The binder covers a loop-rich surface of a peptidylprolyl isomerase from the grass family (Poaceae), where exposed aromatic rings lie among arginines and polar side chains, next to a short helix.

Target sequence: MSSVFRYRKLDSGVKLEDVVDGEGPVAREGDLVQFNYVCRRANGYFVHSTVNQFSGESKPVTLRLDVQEMIRGLKDVIIGMKAGGKRRALIPPEVGYIEESLQPVPEEFGPRRSLLSHAKEPLVFEVQLLKVL

Starting binder: DDKKLDKIIKKIKKFLKKALKLLGNNKNYKKFYKHVIRKFKKAKNSDPKIRKKIIIKLVDEMIQFFNKYAGGLSEDEWEELDKLLEQLQELIE

Backbone model:
Amino acid sequence: MSSVFRYRKLDSGVKLEDVVDGEGPVAREGDLVQFNYVCRRANGYFVHSTVNQFSGESKPVTLRLDVQEMIRGLKDVIIGMKAGGKRRALIPPEVGYIEESLQPVPEEFGPRRSLLSHAKEPLVFEVQLLKVL
Amino acid sequence: DDKKLDKIIKKIKKFLKKALKLLGNNKNYKKFYKHVIRKFKKAKNSDPKIRKKIIIKLVDEMIQFFNKYAGGLSEDEWEELDKLLEQLQELIE
């Protein structure tokens, strides 16, 4: 299947589009996944990313597709992705950072504070799934 | 308006100049500082559509740089930069 931009609304209220179809394994509920992301506010204002624009390095996150570990909205985005794929999604705050322990949250002070000060807003995540572990 | 835009850009330049004292030994910051100053000048000399694109990209670059390379910013300094950059982006929209 060729890569196409597809928009749909999930039952959770997440709105997502496929940017790049992957070719690798499909991510399922409970899987351990490794991914990169860019987080922005709904108006496009940058919040943070796992990919450093200046060095070219990335520090992907590894999380279980489980609502006890990651925000529900992001789990819903990654379910059904193939490794190598990319999705962009608008995550309403109701399925975002509703509890302080939910990931992903950057460890560095600057980006962590940037995320948490906007956590009650709709957030846009662009996710690149690297691996299903 | 243009007057509010100039005032916010001036505040951001002042912030970056102060940060240069803290980060001046980092050659990546010196290059970044010059890049930002050059881009603000280019934006001022550009039509509104091009200016908007330059400013939005520059805001992204500044946030990413200070998240990664300027780990010495205090909580207050980060909040001030965050507010200034948000104001800039809102005005250019």
């Amino acid at each position: 299947m060729s890569s196409v931009f597809r928009y749909r609304k999930l039952d959770s209220g997440v709105k997502l589009e496929d940017v790049v179809d992957g070719e690798g394994p499909v991510a399922r509920e409970g899987d351990l996944v490794q991914f990169n992301y860019v987080c922005r506010r709904a108006n496009g204002y940058f919040v943070h990313s796992t990919v450093n624009q200046f060095s070219g390095e990335s520090k992907p996150v590894t999380l279980r597709l489980d609502v006890q570990e990651m925000i529900r909205g992001l789990k819903d985005v990654i379910i059904g992705m193939k490794a190598g794929g990319k999705r962009r999604a608008l995550i309403p705050p109701e399925v975002g950072y509703i509890e302080e322990s939910l990931q992903p949250v950057p460890e560095e002070f600057g980006p962590r504070r940037s995320l948490l000060s906007h956590a009650k807003e709709p957030l846009v995540f662009e996710v690149q799934l690297l691996k299903v572990l | 308006d243009d007057k509010k835009l100039d005032k916010i850009i001036k505040k951001i330049k002042k912030f970056l100049k102060k940060a240069l004292k803290l980060l001046g030994n980092n050659k990546n910051y010196k290059k970044f500082y010059k890049h930002v100053i050059r881009k603000f000048k280019k934006a001022k000399n550009s039509d509104p559509k091009i200016r908007k694109k330059i400013i939005i990209k520059l805001v992204d670059e500044m946030i990413q740089f200070f998240n990664k390379y300027a780990g010495g910013l205090s909580e207050d300094e980060w909040e001030e930069l965050d507010k200034l950059l948000e104001q800039l982006q809102e005005l250019i929209e």

All structures and outcomes here are computed, and none has been tested in the laboratory.

The starting binder, our initial lead, lays helices 3 and 4 around target Y45 and F46, while helix 2 reaches target F54. Its D60 and E86 form salt bridges with target R40 and R41. Every mutation is in the binder, and each candidate is built from and compared with the current lead.

## Candidate 1

N67->L + K68->Y + E75->Y is predicted to be strongly deleterious. In the lead, N67 on helix 3 rests against target G110 and P111, while the other two residues make little contact. All three replacements are more hydrophobic, but the candidate has no reliable placement, so the cause is unclear.

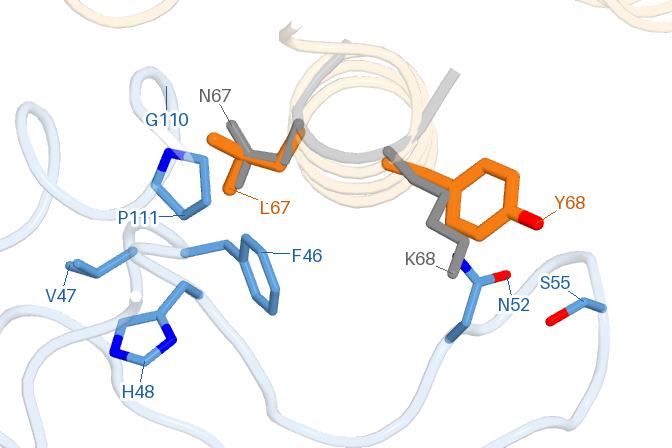
N67->L + K68->Y overlaid on the lead's pose near target F46, G110 and P111, with old side chains gray, new ones orange and target residues blue. In every panel, a dashed line is a polar contact in that particular model; some don't hold up in repeat predictions, and the text doesn't count them.

## Candidate 2

V59->N + Q64->Y + N67->F is predicted to destabilize the complex greatly. These helix 3 mutations replace a nonpolar contact with target Y45, a hydrogen bond to the target Q53 backbone, and the small residue beside target P111. Two added rings may crowd the interface, though no dependable pose emerges to show it.

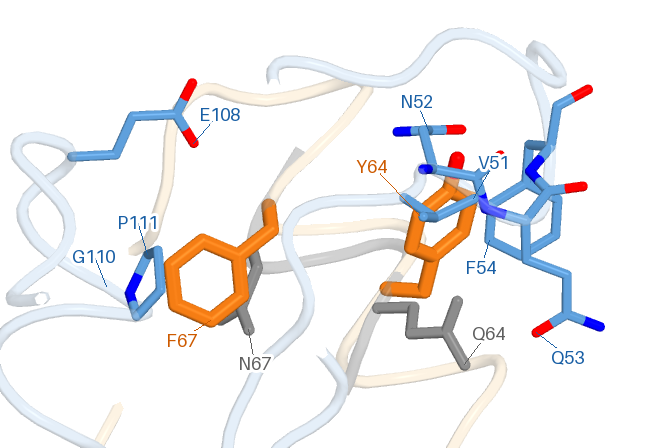
Q64->Y + N67->F overlaid on the lead's pose near target Q53, F54 and P111.

## Candidate 3

With F65->K + S74->D + E75->Y, the modelled interface deteriorates sharply. Binder F65 has no steady target contact, and S74 and E75 only graze target R113. These sparse contacts do not explain why the binder no longer docks convincingly.

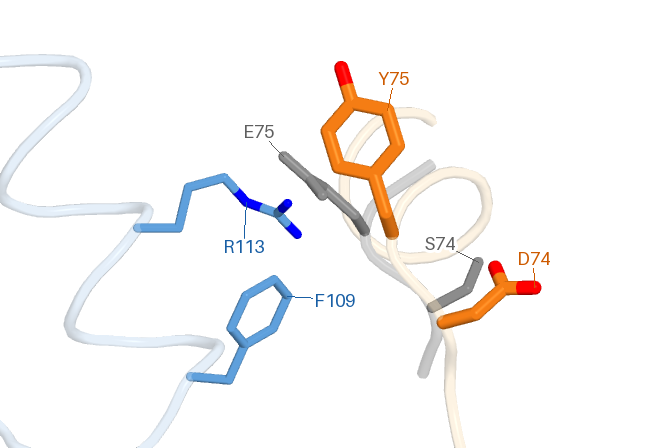
S74->D + E75->Y overlaid on the lead's pose near target F109 and R113.

## Candidate 4

I63->V + N67->T is predicted to be highly deleterious, leaving the binder's placement uncertain. Valine shortens the side chain lying against target Y45 and F46, and threonine replaces the amide beside target G110 and P111. Either could be responsible.

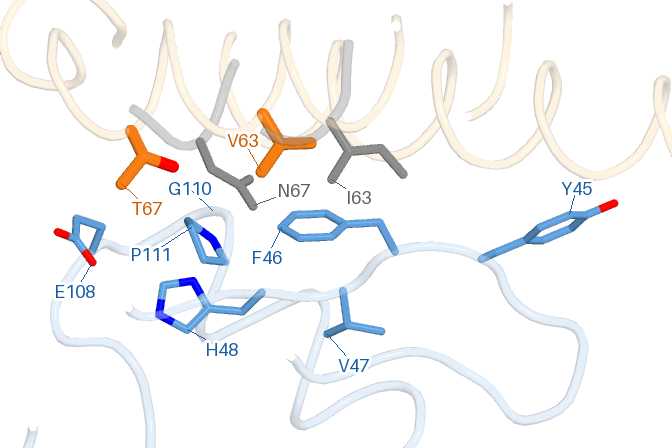
I63->V + N67->T near target Y45, F46, G110 and P111.

## Candidate 5

H35->Y + E61->Q + I63->V is predicted to be strongly beneficial and becomes the current lead. Y35 on helix 2 reaches target F54, where histidine made no steady contact. Q61 packs against target Q53 and F54 and hydrogen-bonds to the Q53 backbone, plausibly because an amide can donate a hydrogen bond and a carboxylate cannot. V63 keeps both aromatic partners.

Elsewhere, binder N67 and E86 gain hydrogen bonds to target S114 and N43, while binder W78 leaves target R113 and S114. No mutation earns individual credit, but the tolerance of V63 here casts suspicion on threonine in candidate 4.

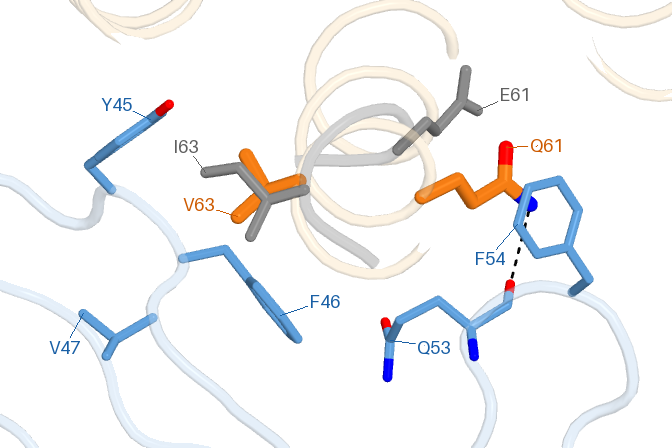
E61->Q + I63->V near target Y45, F46, Q53 and F54.

## Candidate 6

The modelled interface deteriorates markedly with I37->L + N67->T + K68->S. T67 still touches target P111 but loses the hydrogen bond to target S114, perhaps because its hydroxyl has less reach than the amide. Positions 37 and 68 make little contact before or after, and binder E90 loses its bond to target N43.

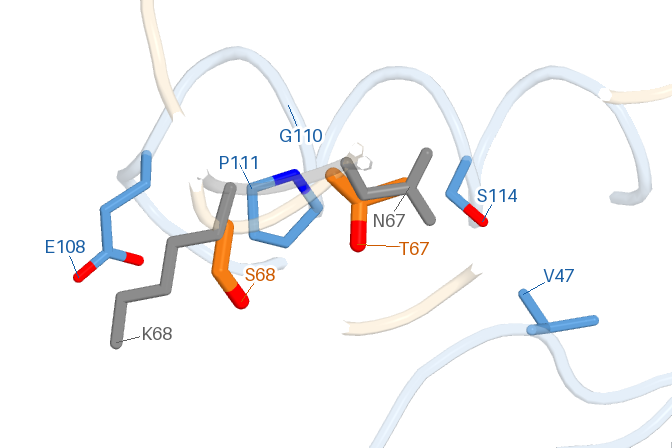
N67->T + K68->S near target E108, P111 and S114.

## Candidate 7

Q89->E + E90->A is predicted to destabilize the complex severely, and no trustworthy pose results. On helix 4, Q89 lies against target G44 and Y45, and E90 hydrogen-bonds to target N43. Alanine cannot make that bond, and a charge at 89 may sit poorly against the ring.

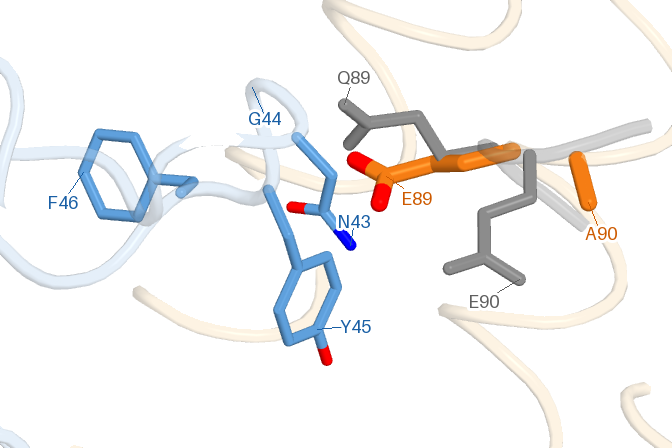
Q89->E + E90->A overlaid on the lead's pose near target N43, G44 and Y45.

## Candidate 8

K68->R + L85->M is predicted to be very deleterious. Where lysine only brushed target E108, R68 hydrogen-bonds to the backbone of target S49 and V51. M85 retains contact with target Y45. However, binder D82 loses its backbone hydrogen bond with target Y45, and E90 its bond with target N43. New contacts in one place may not repay losses in another.

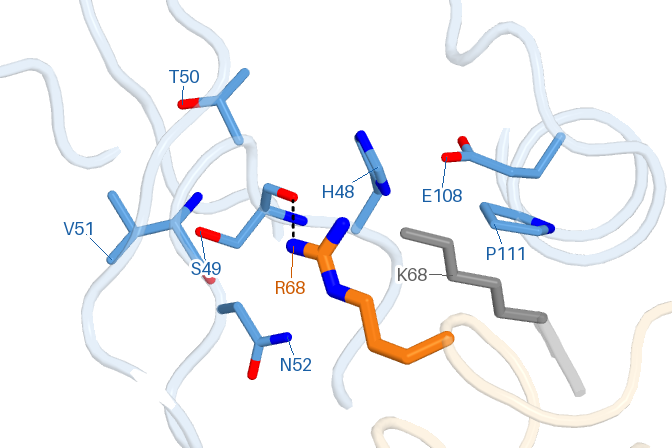
K68->R near target S49, V51, N52 and E108.

## Candidate 9

For F32->Y + Q64->N + F65->W, the modelled interface deteriorates substantially. Y32 still meets target F54, but W65 loses the contact that phenylalanine makes with that ring in the current lead. The shorter N64 keeps its hydrogen bond to the target Q53 backbone and drops the one to target V51. Both losses could matter.

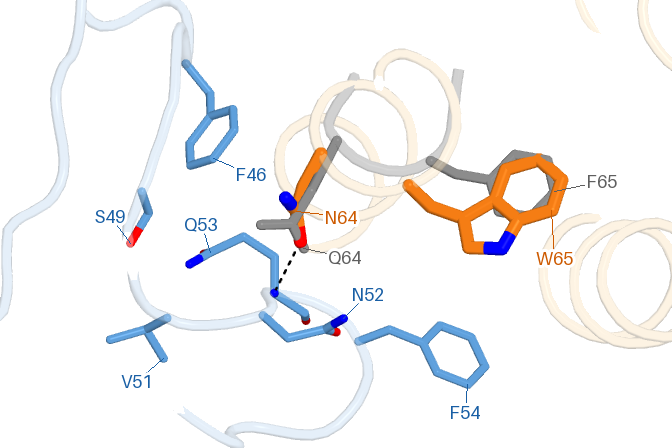
Q64->N + F65->W near target V51, Q53 and F54.

## Candidate 10

Q64->A + E86->R + Q89->L is predicted to be severely deleterious, with no credible docked arrangement. Alanine cannot hydrogen-bond through its side chain to target V51 or Q53, and leucine removes the amide beside target G44. Arginine replaces the acidic partner of target R41 with a like charge, a plausible source of repulsion.

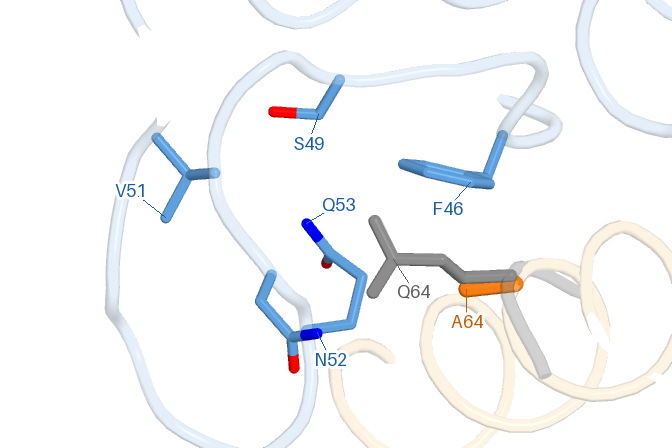
Q64->A near target F46, V51 and Q53.

## Candidate 11

Q61->R + E86->W is predicted to destabilize the complex considerably. R61 touches target F54 but loses the hydrogen bond to target Q53. W86 packs against target R41, N43 and Y45 without glutamate's salt bridge or hydrogen bond. Binder F32 and Y35 also leave target F54. Bulk seems a poor substitute for matched polar groups here.

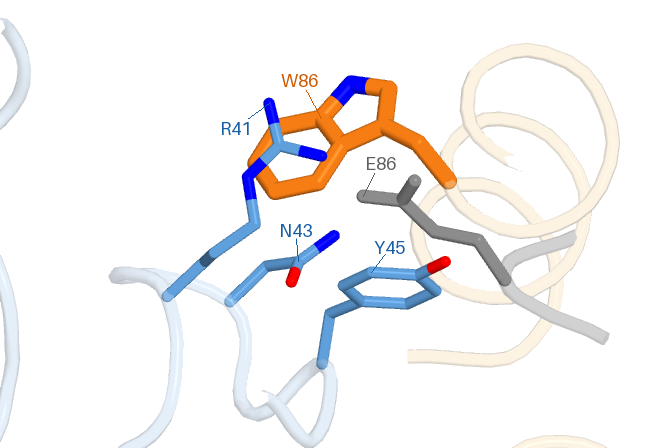
E86->W near target R41, N43 and Y45.

## Candidate 12

F32->I + Q64->E is predicted to be beneficial and becomes the current lead. I32 keeps the contact with target F54, so an aromatic ring appears unnecessary there. E64 retains a hydrogen bond to the target Q53 backbone, loses the one to target V51, and trades packing on target F46 for N52. These contacts do not clearly explain the gain.

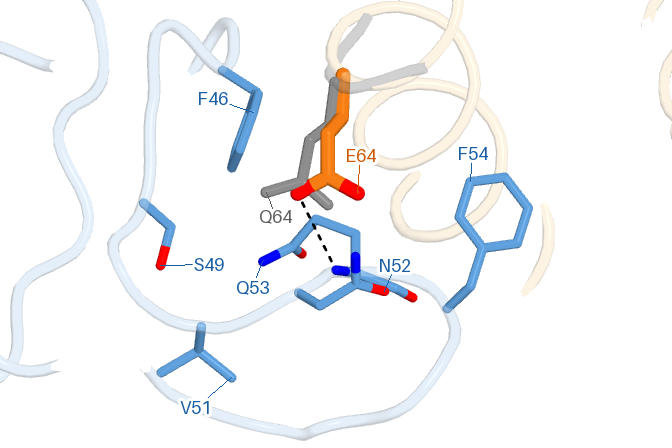
Q64->E near target F46, V51, N52 and Q53.

## Candidate 13

With E64->W + L85->I + E93->Q, the modelled interface deteriorates greatly. W64 spreads across target F46, N52, Q53 and F54, but the hydrogen bond to Q53 disappears, as do those from binder K57. I85 stays on target Y45, and the terminal Q93 gains a bond to the target N43 backbone. The lost bonds around target Q53 may outweigh these additions.

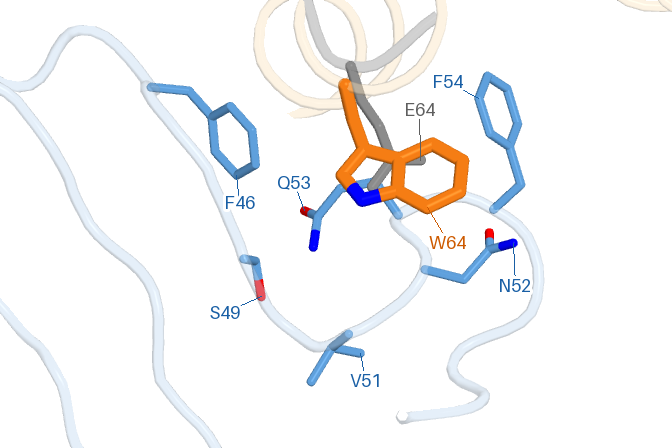
E64->W near target F46, N52, Q53 and F54.

## Candidate 14

P48->A + N67->T + E75->D is predicted to be strongly deleterious and yields no well-defined pose. Binder P48 has no steady target contact. The other two mutations alter the partners of the target's short helix, replacing the amide bonded to S114 and shortening the acid paired with R113.

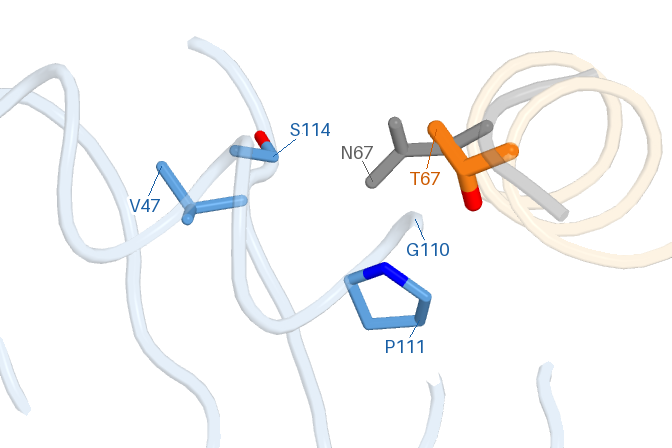
N67->T near target G110, P111 and S114.

## Candidate 15

E64->M + Q89->E + E90->Y is predicted to destabilize the complex drastically. It replaces the glutamates bonded to target Q53 and N43 and again puts a charge beside target Y45. The binder's position becomes uncertain, so these effects cannot be separated.

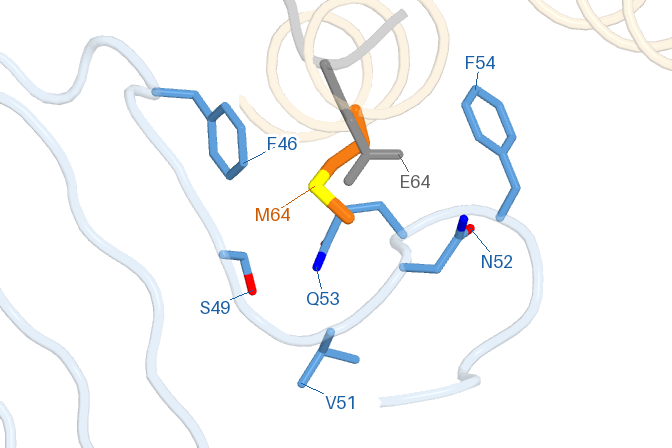
E64->M near target N52, Q53 and F54.

## Candidate 16

E75->D + W78->Y is predicted to be deleterious, though less dramatically. D75 keeps the salt bridge with target R113 but loses glutamate's packing against it. Y78 takes up contact with target R113 and hydrogen-bonds to target S114. Farther away, binder K57 loses its bonds to target Q53, which may offset the local gains.

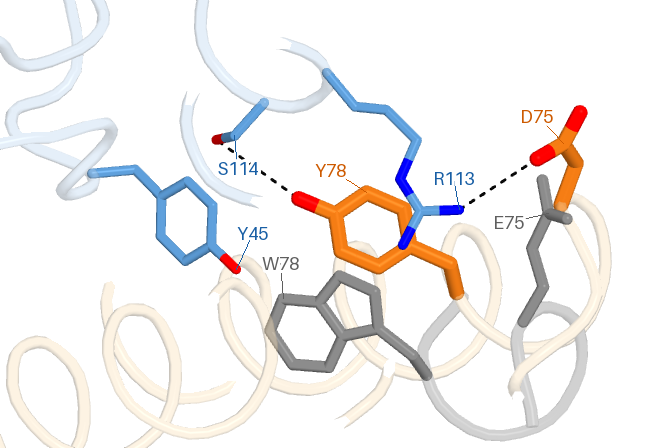
E75->D + W78->Y near target Y45, R113 and S114.

## Candidate 17

The modelled interface deteriorates severely with Q61->Y + E86->A + Q89->L, and no convincing pose remains. Tyrosine displaces the amide bonded to target Q53, alanine removes the acid serving target R41 and N43, and leucine alters the contact with target G44 and Y45. Polar anchors at two separate sites are probably lost together.

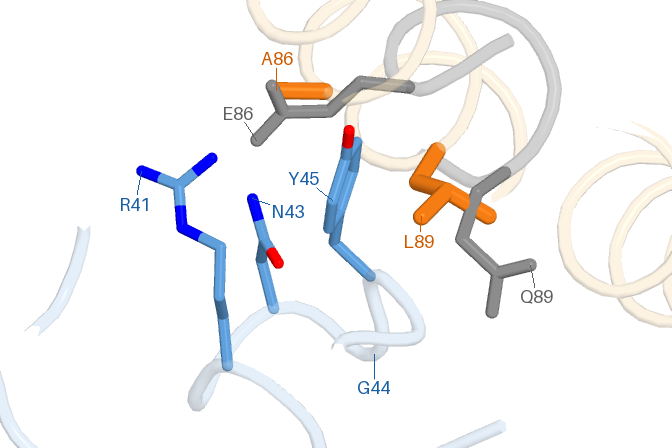
E86->A + Q89->L near target R41, N43, G44 and Y45.

## Candidate 18

V59->K + N67->T is predicted to be highly deleterious. Lysine replaces a nonpolar contact with target Y45 and brings a positive charge close to target R40, likely causing repulsion. T67 touches target G110 and P111 but again lacks the bond to S114. Binder D82 and Q89 also lose interactions with target Y45.

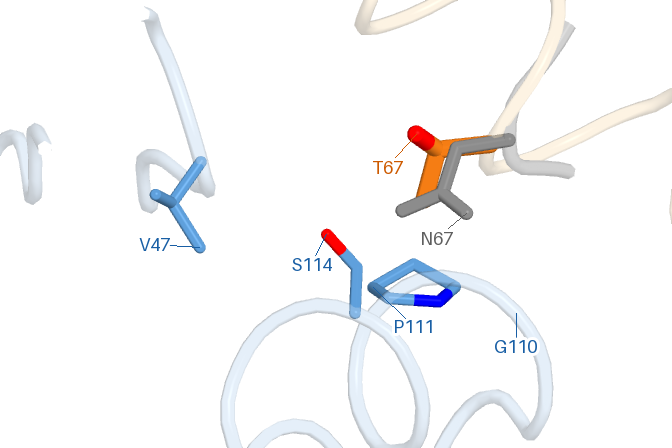
N67->T near target V47, G110, P111 and S114.

## Candidate 19

W78->Y + Q89->N is predicted to be neutral, so the current lead stays. Position 78 makes only glancing contact with either ring, and N89 keeps target Y45 while giving up G44. This tolerance hints that E75->D was the costlier mutation in candidate 16.

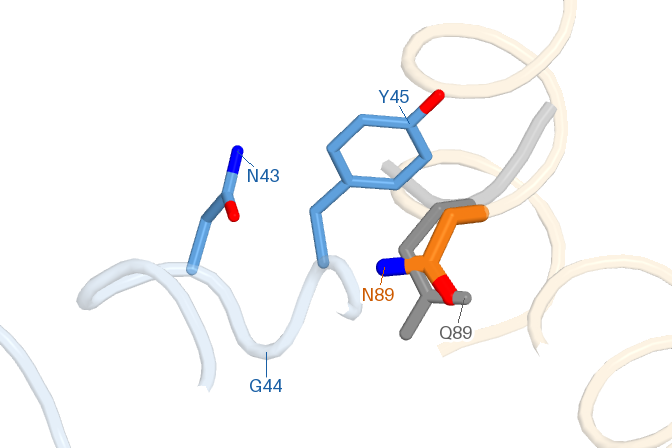
Q89->N near target N43, G44 and Y45.

## What the target wants

The best design is candidate 12, which carries F32->I + H35->Y + E61->Q + I63->V + Q64->E. Its interface is modelled with confidence, and it is predicted to bind much better than the starting binder.

Final binder: DDKKLDKIIKKIKKFLKKALKLLGNNKNYKKIYKYVIRKFKKAKNSDPKIRKKIIIKLVDQMVEFFNKYAGGLSEDEWEELDKLLEQLQELIE

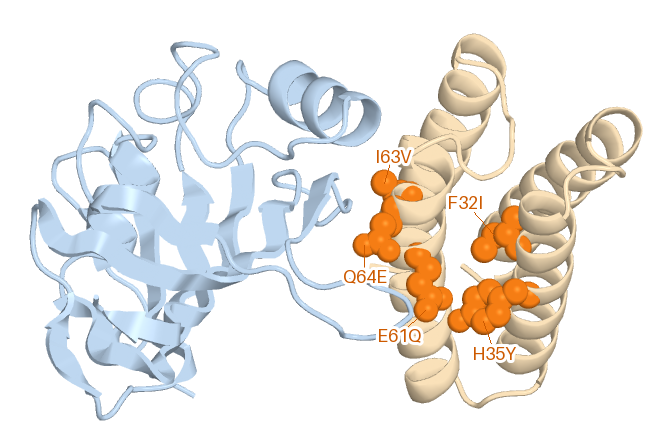
The whole final complex, with the target pale blue, the binder pale orange and side chains that differ from the start as orange spheres.

Because mutations came in groups, preferences at single positions remain inferences. The predictions favor nonpolar cover for the target's rings: binder V59, V63 and L85 on target Y45, with V63 also on F46, and binder I32, Y35 and F65 on target F54.

Around these, they favor polar side chains of suitable reach. Binder K57, Q61 and E64 hydrogen-bond to target Q53, N67 to target S114, D82 to target Y45, and E86 and E90 to target N43. A neutral amide suits binder position 89. Binder D60, E86 and E75 supply acids for target R40, R41 and R113, while binder K68 pairs with target E108.

The predictions argue against positive charge near target R40 and R41, an acid at binder position 89, and large hydrophobic residues in place of the hydrogen-bonding groups at binder positions 61, 64 and 86. They also favor keeping binder N67, since every candidate that replaces it fares far worse.